The surface covered by the binder lay toward the C-terminal end of the target, an XRE family transcriptional regulator from Eubacterium, and consisted mostly of helices bearing aromatic, aliphatic and charged side chains. The binder was an 82-residue minibinder with three helices.

Target sequence (possibly one domain of the protein): MDIRERIRLIRKDQGLKQKDFGEKLGVTDAAISRIESGQRGVTDQMKKSICTLFNINLEWLEHGTGDMYNRFSEEKRLGSYLGRIGSRKYPQLERIIMYYFNLSEEGQKVVDNFIDLIVKEEDQSK

Starting binder sequence: DKMQKIINIADDVANAGLDGKDVDEIDLDLTDLDDSDVGLISIFAKIILIAESGGKISAQEALDYQKKQYRRLLKIVRELNQ

Folding the sequences together gives this model.
């Protein structure tokens, strides 16, 4: 599976038509069709936009390694503490989320373990 | 609103960490918060501290600092809610 097939997979997993996918990325449906068919290359700017907008793991997008989505979407981690609707209301929260995704794998693991510790503490205090 | 208060406190705690201070050394309004709010504050502060340290503080050092502050904040919040 190459990058163009992975981009198609992202679009389909999001339930989006090429037009709607293009709108979110600031390009036309024709541009999306050309990318998915291999008639147009995928720029670094496009990769960054896809990863930011859909929470896609860059390593998975570029090389097919690891999980499709970043660990931010995992149920018991940062996502479960942020709730479903709060992040877009608070621009500073988006900055914190981007900080987390820019941490090293070791740094993210340390934060994830800290989240697990806090969740266990809250459960035991019930 | 509460989320903005949580974010502001997290930023203050992270700045205290950059300055080598404990949360007891800064003025924080911890009223109307519960245990989960303290958890969010601590998670956000840890992420900010690591990101803004410019490589001066390792993830492990930030973890050790934040565990200490989390316990202090939790104690204060629980005392305020009694």
């Amino acid at each position: 599976m190459d990058i163009r097939e992975r981009i198609r997979l992202i679009r389909k997993d999001q339930g989006l038509k090429q037009k709607d996918f293009g709108e979110k990325l600031g390009v036309t449906d024709a541009a999306i069709s050309r990318i998915e068919s291999g008639q147009r290359g995928v720029t670094d700017q496009m990769k960054k936009s896809i990863c930011t907008l859909f929470n896609i793991n860059l390593e998975w997008l570029e090389h097919g390694t690891g999980d499709m989505y970043n660990r931010f979407s995992e149920e018991k981690r940062l996502g479960s503490y942020l709730g479903r609707i709060g992040s877009r209301k608070y621009p500073q929260l988006e900055r914190i989320i981007m900080y987390y995704f820019n941490l090293s794998e070791e740094g993210q693991k340390v934060v994830d373990n800290f989240i697990d510790l806090i969740v266990k503490e809250e459960d035991q205090s019930k | 609103d509460k989320m903005q208060k949580i974010i502001n406190i997290a930023d203050d705690v992270a700045n205290a960490g950059l300055d080598g201070k404990d949360v007891d050394e800064i003025d924080l309004d911890l009223t109307d918060l519960d245990d989960s709010d303290v958890g969010l504050i601590s998670i956000f502060a840890k992420i900010i501290l690591i990101a803004e340290s410019g490589g001066k503080i390792s993830a492990q050092e930030a973890l050790d600092y934040q565990k200490k502050q989390y316990r202090r904040l939790l104690k204060i919040v629980r005392e305020l809610n009694q």

All structures and all gains or losses in binding came from computation, not experiment. Each candidate was made by editing the parent sequence, the best binder up to that point, and was compared with it. The starting binder could not be placed reliably on the target, so its contacts were unknown.

## Candidate 1

S42D put an acid in place of a small hydroxyl side chain in binder helix 2. The candidate ranked lower than the parent sequence. Its position on the target was also uncertain, leaving no contacts to explain the drop.

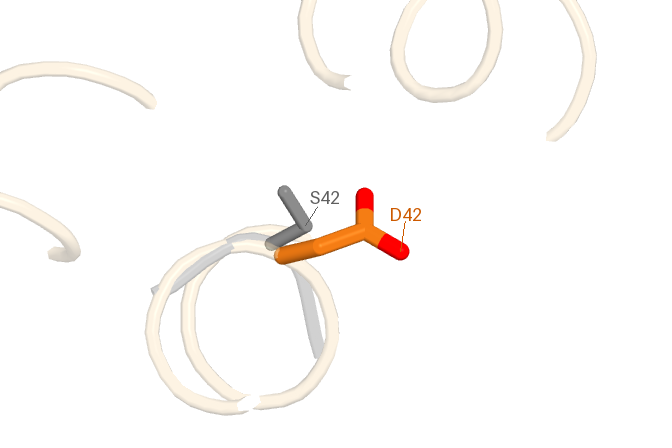
S42D, with the old binder overlaid on the new pose, the old side chain in gray and the new in orange; target residues, blue in these close-ups, are too distant to appear. The close-ups each come from a single predicted structure, whose polar contacts are dashed; only those that persist from model to model count as bonds in the text.

## Candidate 2

D1E lengthened the binder's N-terminal side chain by one carbon and kept its charge. This conservative edit scored below the parent sequence, and the binder still had no settled position.

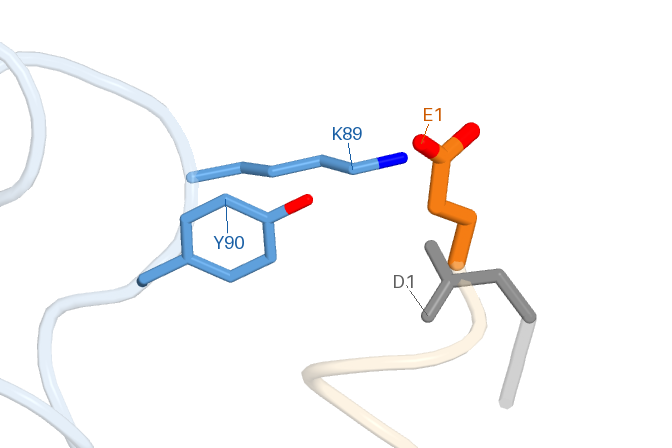
D1E beside target Lys89 and Tyr90.

## Candidate 3

S42M replaced the helix 2 serine with a flexible, nonpolar methionine. The ranking was essentially unchanged and the placement remained unreliable. Methionine thus seemed better tolerated here than aspartate, but it was not kept.

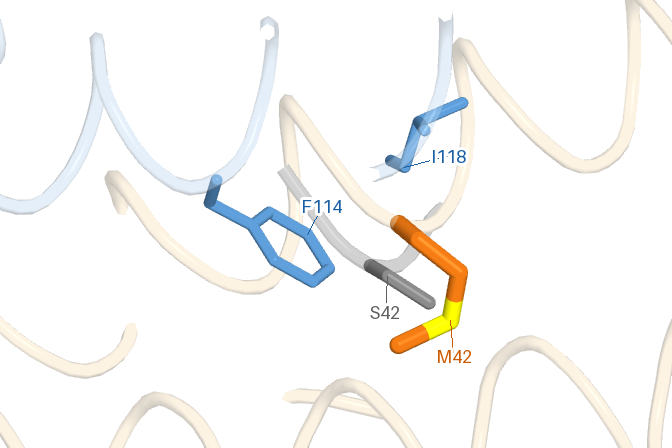
S42M with target Phe114 and Ile118.

## Candidate 4

Q4I in helix 1 was combined with S36N and E52V in helix 2, trading two polar side chains for branched hydrophobic ones and a serine for an amide. The set was predicted to diminish binding. No dependable interface emerged, and the loss could not be assigned to any one edit.

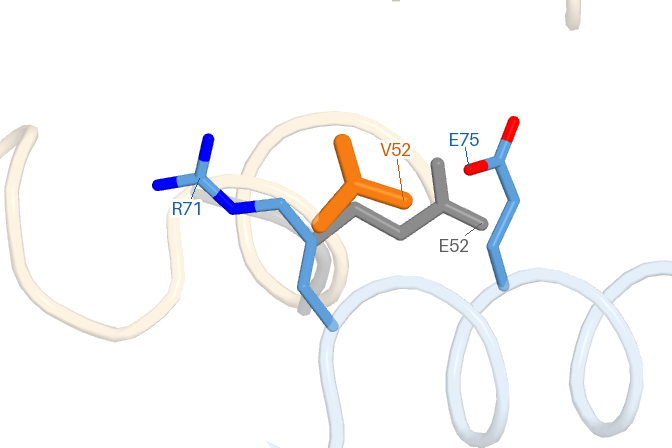
E52V near target Arg71 and Glu75, with the old binder overlaid on the new pose.

## Candidate 5

Q66Y exchanged an amide in binder helix 3 for an aromatic ring. It ranked lower. The extra surface did not settle the binder on the target, and the cause of the decline was unclear.

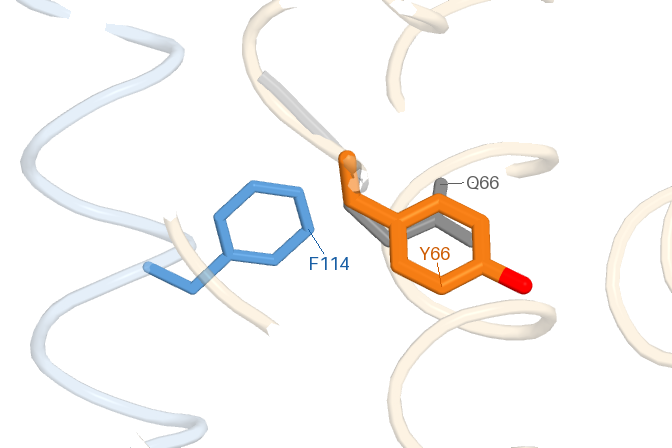
Q66Y and target Phe114, with the old binder superimposed on the new pose.

## Candidate 6

S42Y in helix 2, with Y70W and L74F in helix 3, installed three larger, aromatic side chains. Together they scored below the parent sequence. Crowding was conceivable, but the modelled complex was too uncertain to show it.

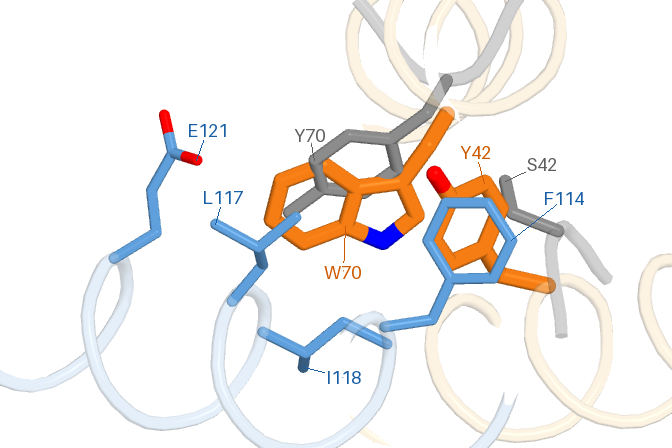
Y70W and S42Y with target Phe114, Leu117, Ile118 and Glu121.

## Candidate 7

G39D and A51L enlarged two small residues in helix 2, while L74E put a charge in helix 3. The combination was predicted to diminish binding. With the binding mode still unresolved, the two new acids and the bulkier leucine could not be judged separately.

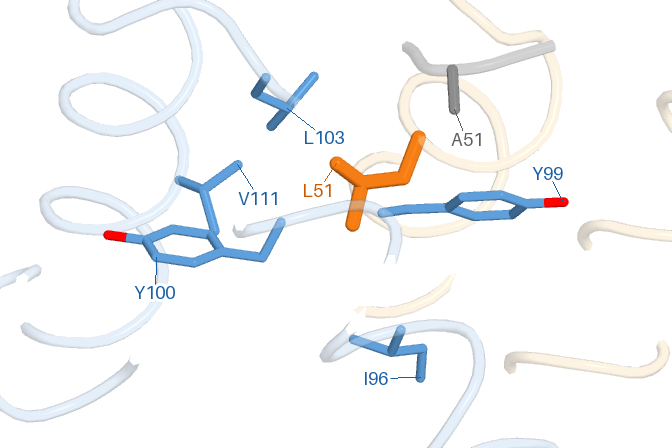
A51L among target Ile96, Tyr99, Tyr100, Leu103 and Val111.

## Candidate 8

Three edits fell in helix 2: D35K reversed a charge, and I48L and I50L shifted the branch point of two hydrophobic side chains. The candidate ranked lower, again without trustworthy contacts to account for it.

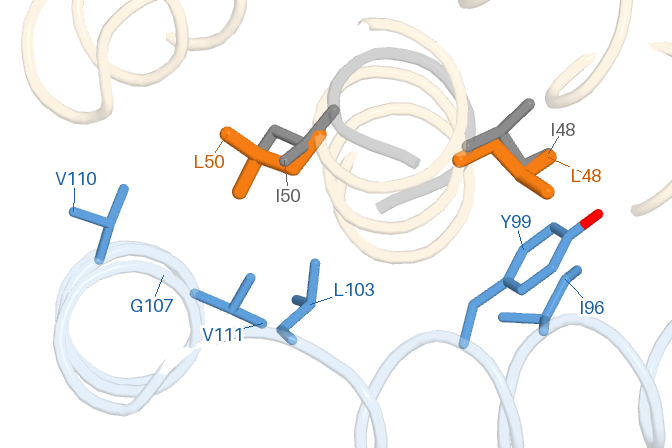
I50L and I48L with target Ile96, Tyr99, Leu103, Gly107, Val110 and Val111.

## Candidate 9

R78N replaced a long, positive side chain near the end of helix 3 with a short, neutral one. It scored below the parent sequence. Asparagine suits helices less well than arginine, which may have mattered, although the interface remained undefined.

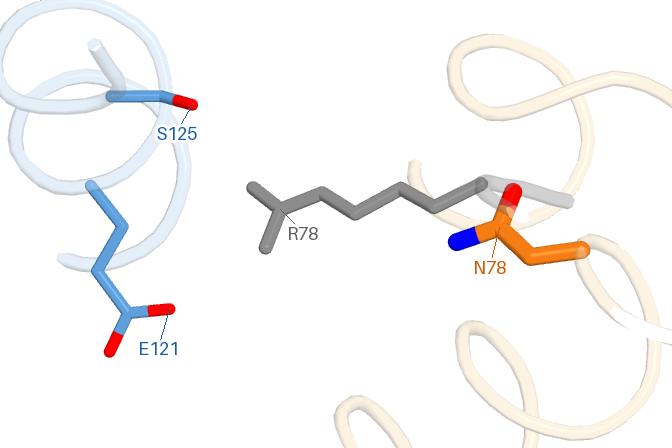
R78N near target Glu121 and Ser125.

## Candidate 10

L74T made a helix 3 side chain smaller and more polar. A loss of binding was predicted, and the placement stayed doubtful. All three replacements of binder Leu74 had fallen short, but only this one tested the position alone.

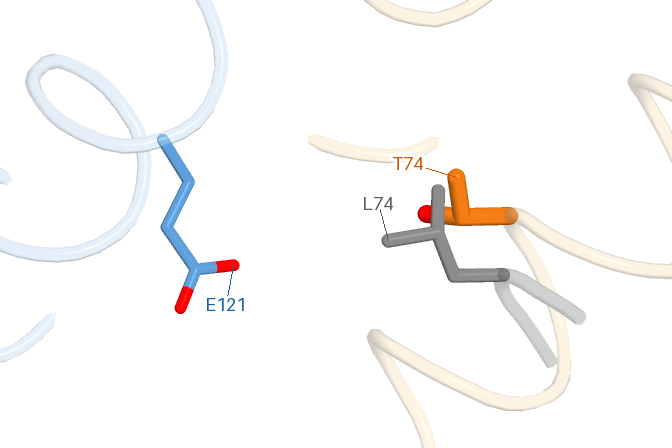
L74T next to target Glu121.

## Candidate 11

I7L exchanged an isoleucine in helix 1, whose contacts were unknown, for its isomer. The candidate ranked higher and became the parent sequence. The binder now adopted a well-defined position, with its Leu7 against target Tyr90, Gln92 and Leu93.

Because the two side chains are equal in size and similarly hydrophobic, the gain probably came from shape. Leucine branches farther from the backbone, which may have fitted this patch better, and it is also more comfortable in a helix.

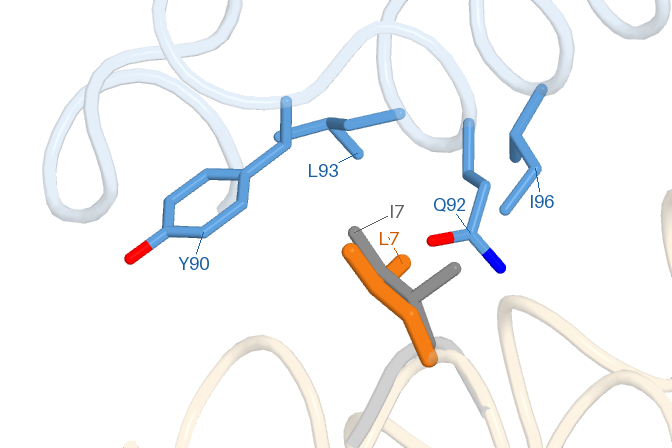
I7L with target Tyr90, Gln92, Leu93 and Ile96.

## Candidate 12

L63E put an acid in helix 3, where the leucine had rested against target Val110. The edit was predicted to boost binding and was carried forward. Binder Glu63 only grazed target Val110 and Phe114, so its contacts did not explain the gain. A position at the rim of the interface may simply have suited a side chain that could face water.

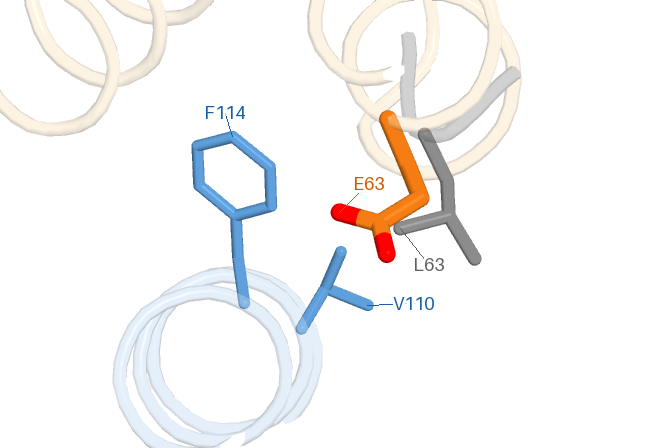
L63E beside target Val110 and Phe114.

## Candidate 13

R78F replaced binder Arg78, which had lightly brushed target Glu121 and Ser125. It scored below the parent sequence. The phenylalanine found no consistent partner on the target, and binder Tyr70 lost its packing against target Leu117.

Asparagine had also fared worse here. Both edits removed a positive charge, so a loose attraction to the acidic end of this target helix may have been useful, although no salt bridge was seen.

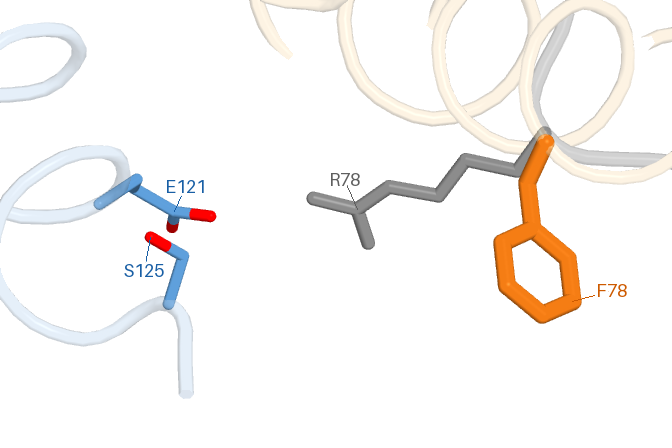
R78F near target Glu121 and Ser125.

## Candidate 14

M3F, K46L and A59L made one edit in each binder helix. Met3 had lain against target Ile85 and Tyr90, Lys46 against target Val110, Val111 and Phe114, and Ala59 against target Val110. The candidate ranked far higher and became the parent sequence.

Binder Phe3 now met target Arg84, Tyr90 and Leu93, offering a rigid ring to a partly aromatic patch. Binder Leu46 lay on target Val111 and Phe114, nonpolar neighbours that probably suited it better than a lysine, whose charge is costly to bury. Binder Leu59 reached target Glu106 and Gly107 as well as Val110, plausibly filling the room that glycine left on the helix surface. Any of these could have contributed, but none was isolated.

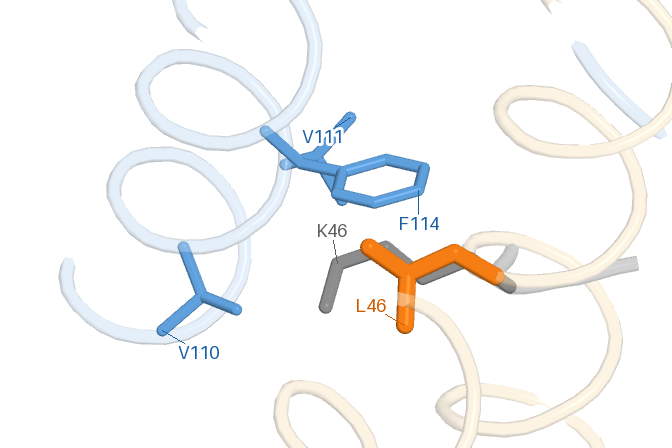
K46L with target Val110, Val111 and Phe114.

## Candidate 15

D11E lengthened a helix 1 acid that had formed a hydrogen bond to target Gln92 and a salt bridge with target Arg95. The candidate scored level with the parent sequence and was not adopted. Glutamate kept the salt bridge but lost the hydrogen bond, while binder Gln4 gained packing on target Tyr90. Either the changes offset each other or the shared negative charge was what mattered.

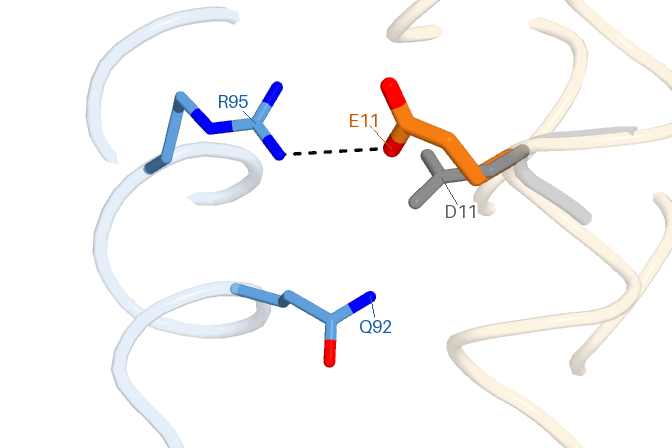
D11E with target Gln92 and Arg95.

## Candidate 16

D1S shortened and neutralised the first binder residue, which had both hydrogen-bonded to and leaned on target Tyr90. Predicted binding hardly moved, and the parent sequence stayed. Serine made only a glancing contact with that tyrosine, and binder Glu52 picked up a salt bridge with target Arg95. The terminal contact appeared dispensable, or at least replaceable.

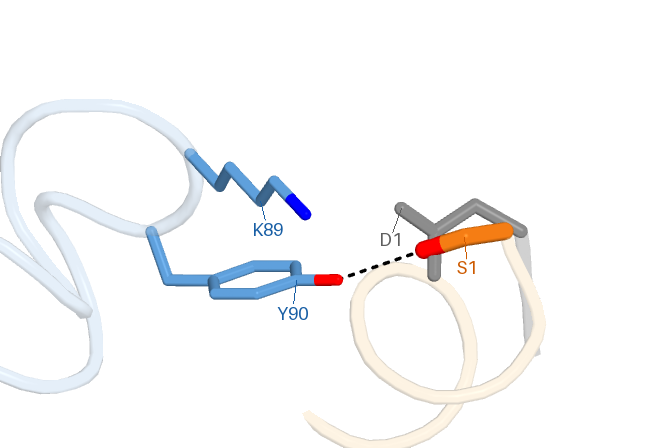
D1S beside target Lys89 and Tyr90.

## Candidate 17

Q4R introduced a positive charge in helix 1, where the glutamine had hydrogen-bonded to target Gln92. It ranked neither higher nor lower to any real degree and was set aside. The longer arginine bonded to the backbone of target Lys89 and lay against Tyr90, apparently trading one polar contact for another of similar worth.

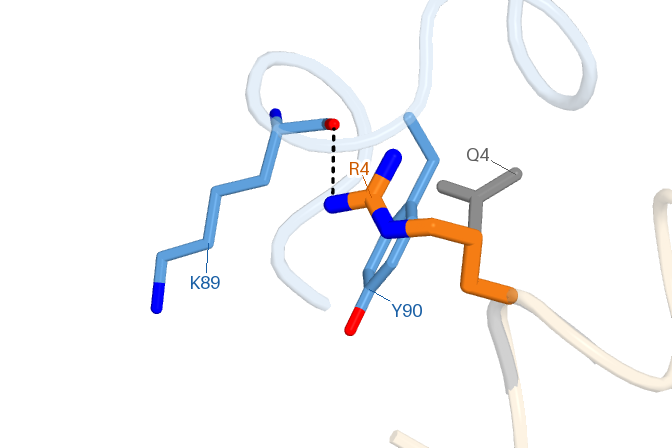
Q4R with target Lys89 and Tyr90, the old binder overlaid on the new pose.

## Candidate 18

E52D shortened a helix 2 acid that had packed against target Tyr99 and hydrogen-bonded to it. The candidate scored on a par with the parent sequence, which was retained. Aspartate preserved the hydrogen bond without the packing, suggesting that the extra carbon had added little.

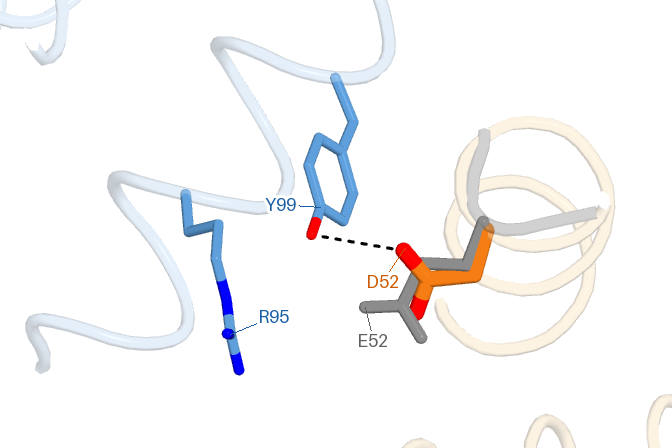
E52D with target Arg95 and Tyr99.

## Candidate 19

L59I altered the branching of the helix 3 residue that covered target Glu106, Gly107 and Val110. No appreciable change in binding was predicted, and leucine stayed. Isoleucine touched the same three residues, so this patch seemed indifferent to a difference in shape that had mattered at binder position 7.

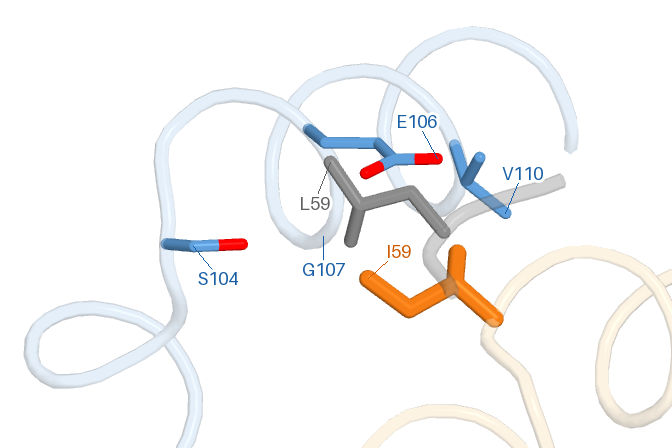
L59I with target Ser104, Glu106, Gly107 and Val110.

## The final binder and the target's preferences

Candidate 14 was the best overall, carrying M3F, I7L, K46L, A59L and L63E. It ranked far higher than the starting binder and had a confidently predicted interface.

Final binder sequence: DKFQKILNIADDVANAGLDGKDVDEIDLDLTDLDDSDVGLISIFALIILIAESGGKISLQEAEDYQKKQYRRLLKIVRELNQ

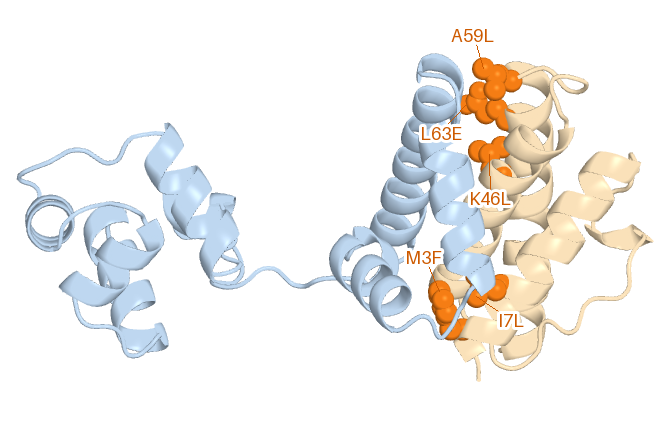
The final complex, with the target in pale blue, the binder in pale orange and the side chains that differ from the start as orange spheres.

The predictions favored a hydrophobic centre with polar edges. Binder helix 2 supplied much of that centre: Phe44, Ile47, Ile48, Ile50 and Ala51 together covered target Leu93, Ile96, Tyr99, Tyr100, Leu103 and Val111, while Ile43 and Leu46 flanked target Phe114. In binder helix 3, Gln66, Lys67, Tyr70 and Leu74 lay along target Phe114, Leu117, Ile118 and Glu121. Many of these contacts were never tested singly.

The clearest preference was for leucine over isoleucine at binder position 7, facing target Tyr90 and Leu93. An aromatic ring at binder position 3, leucine at 46 and a larger aliphatic residue at 59 were favored as a group, with either leucine or isoleucine serving at 59. At the edges, the predictions preferred glutamate to leucine at binder position 63 and accepted either acid at 11, opposite target Arg95, and at 52, opposite target Tyr99. Binder positions 1 and 4 tolerated serine and arginine, respectively.

The predictions argued most consistently against replacing binder Arg78 with a neutral residue. They also disfavored aspartate at binder position 42, glutamate at 1, tyrosine at 66 and threonine at 74, although those results came from binders whose placement was uncertain.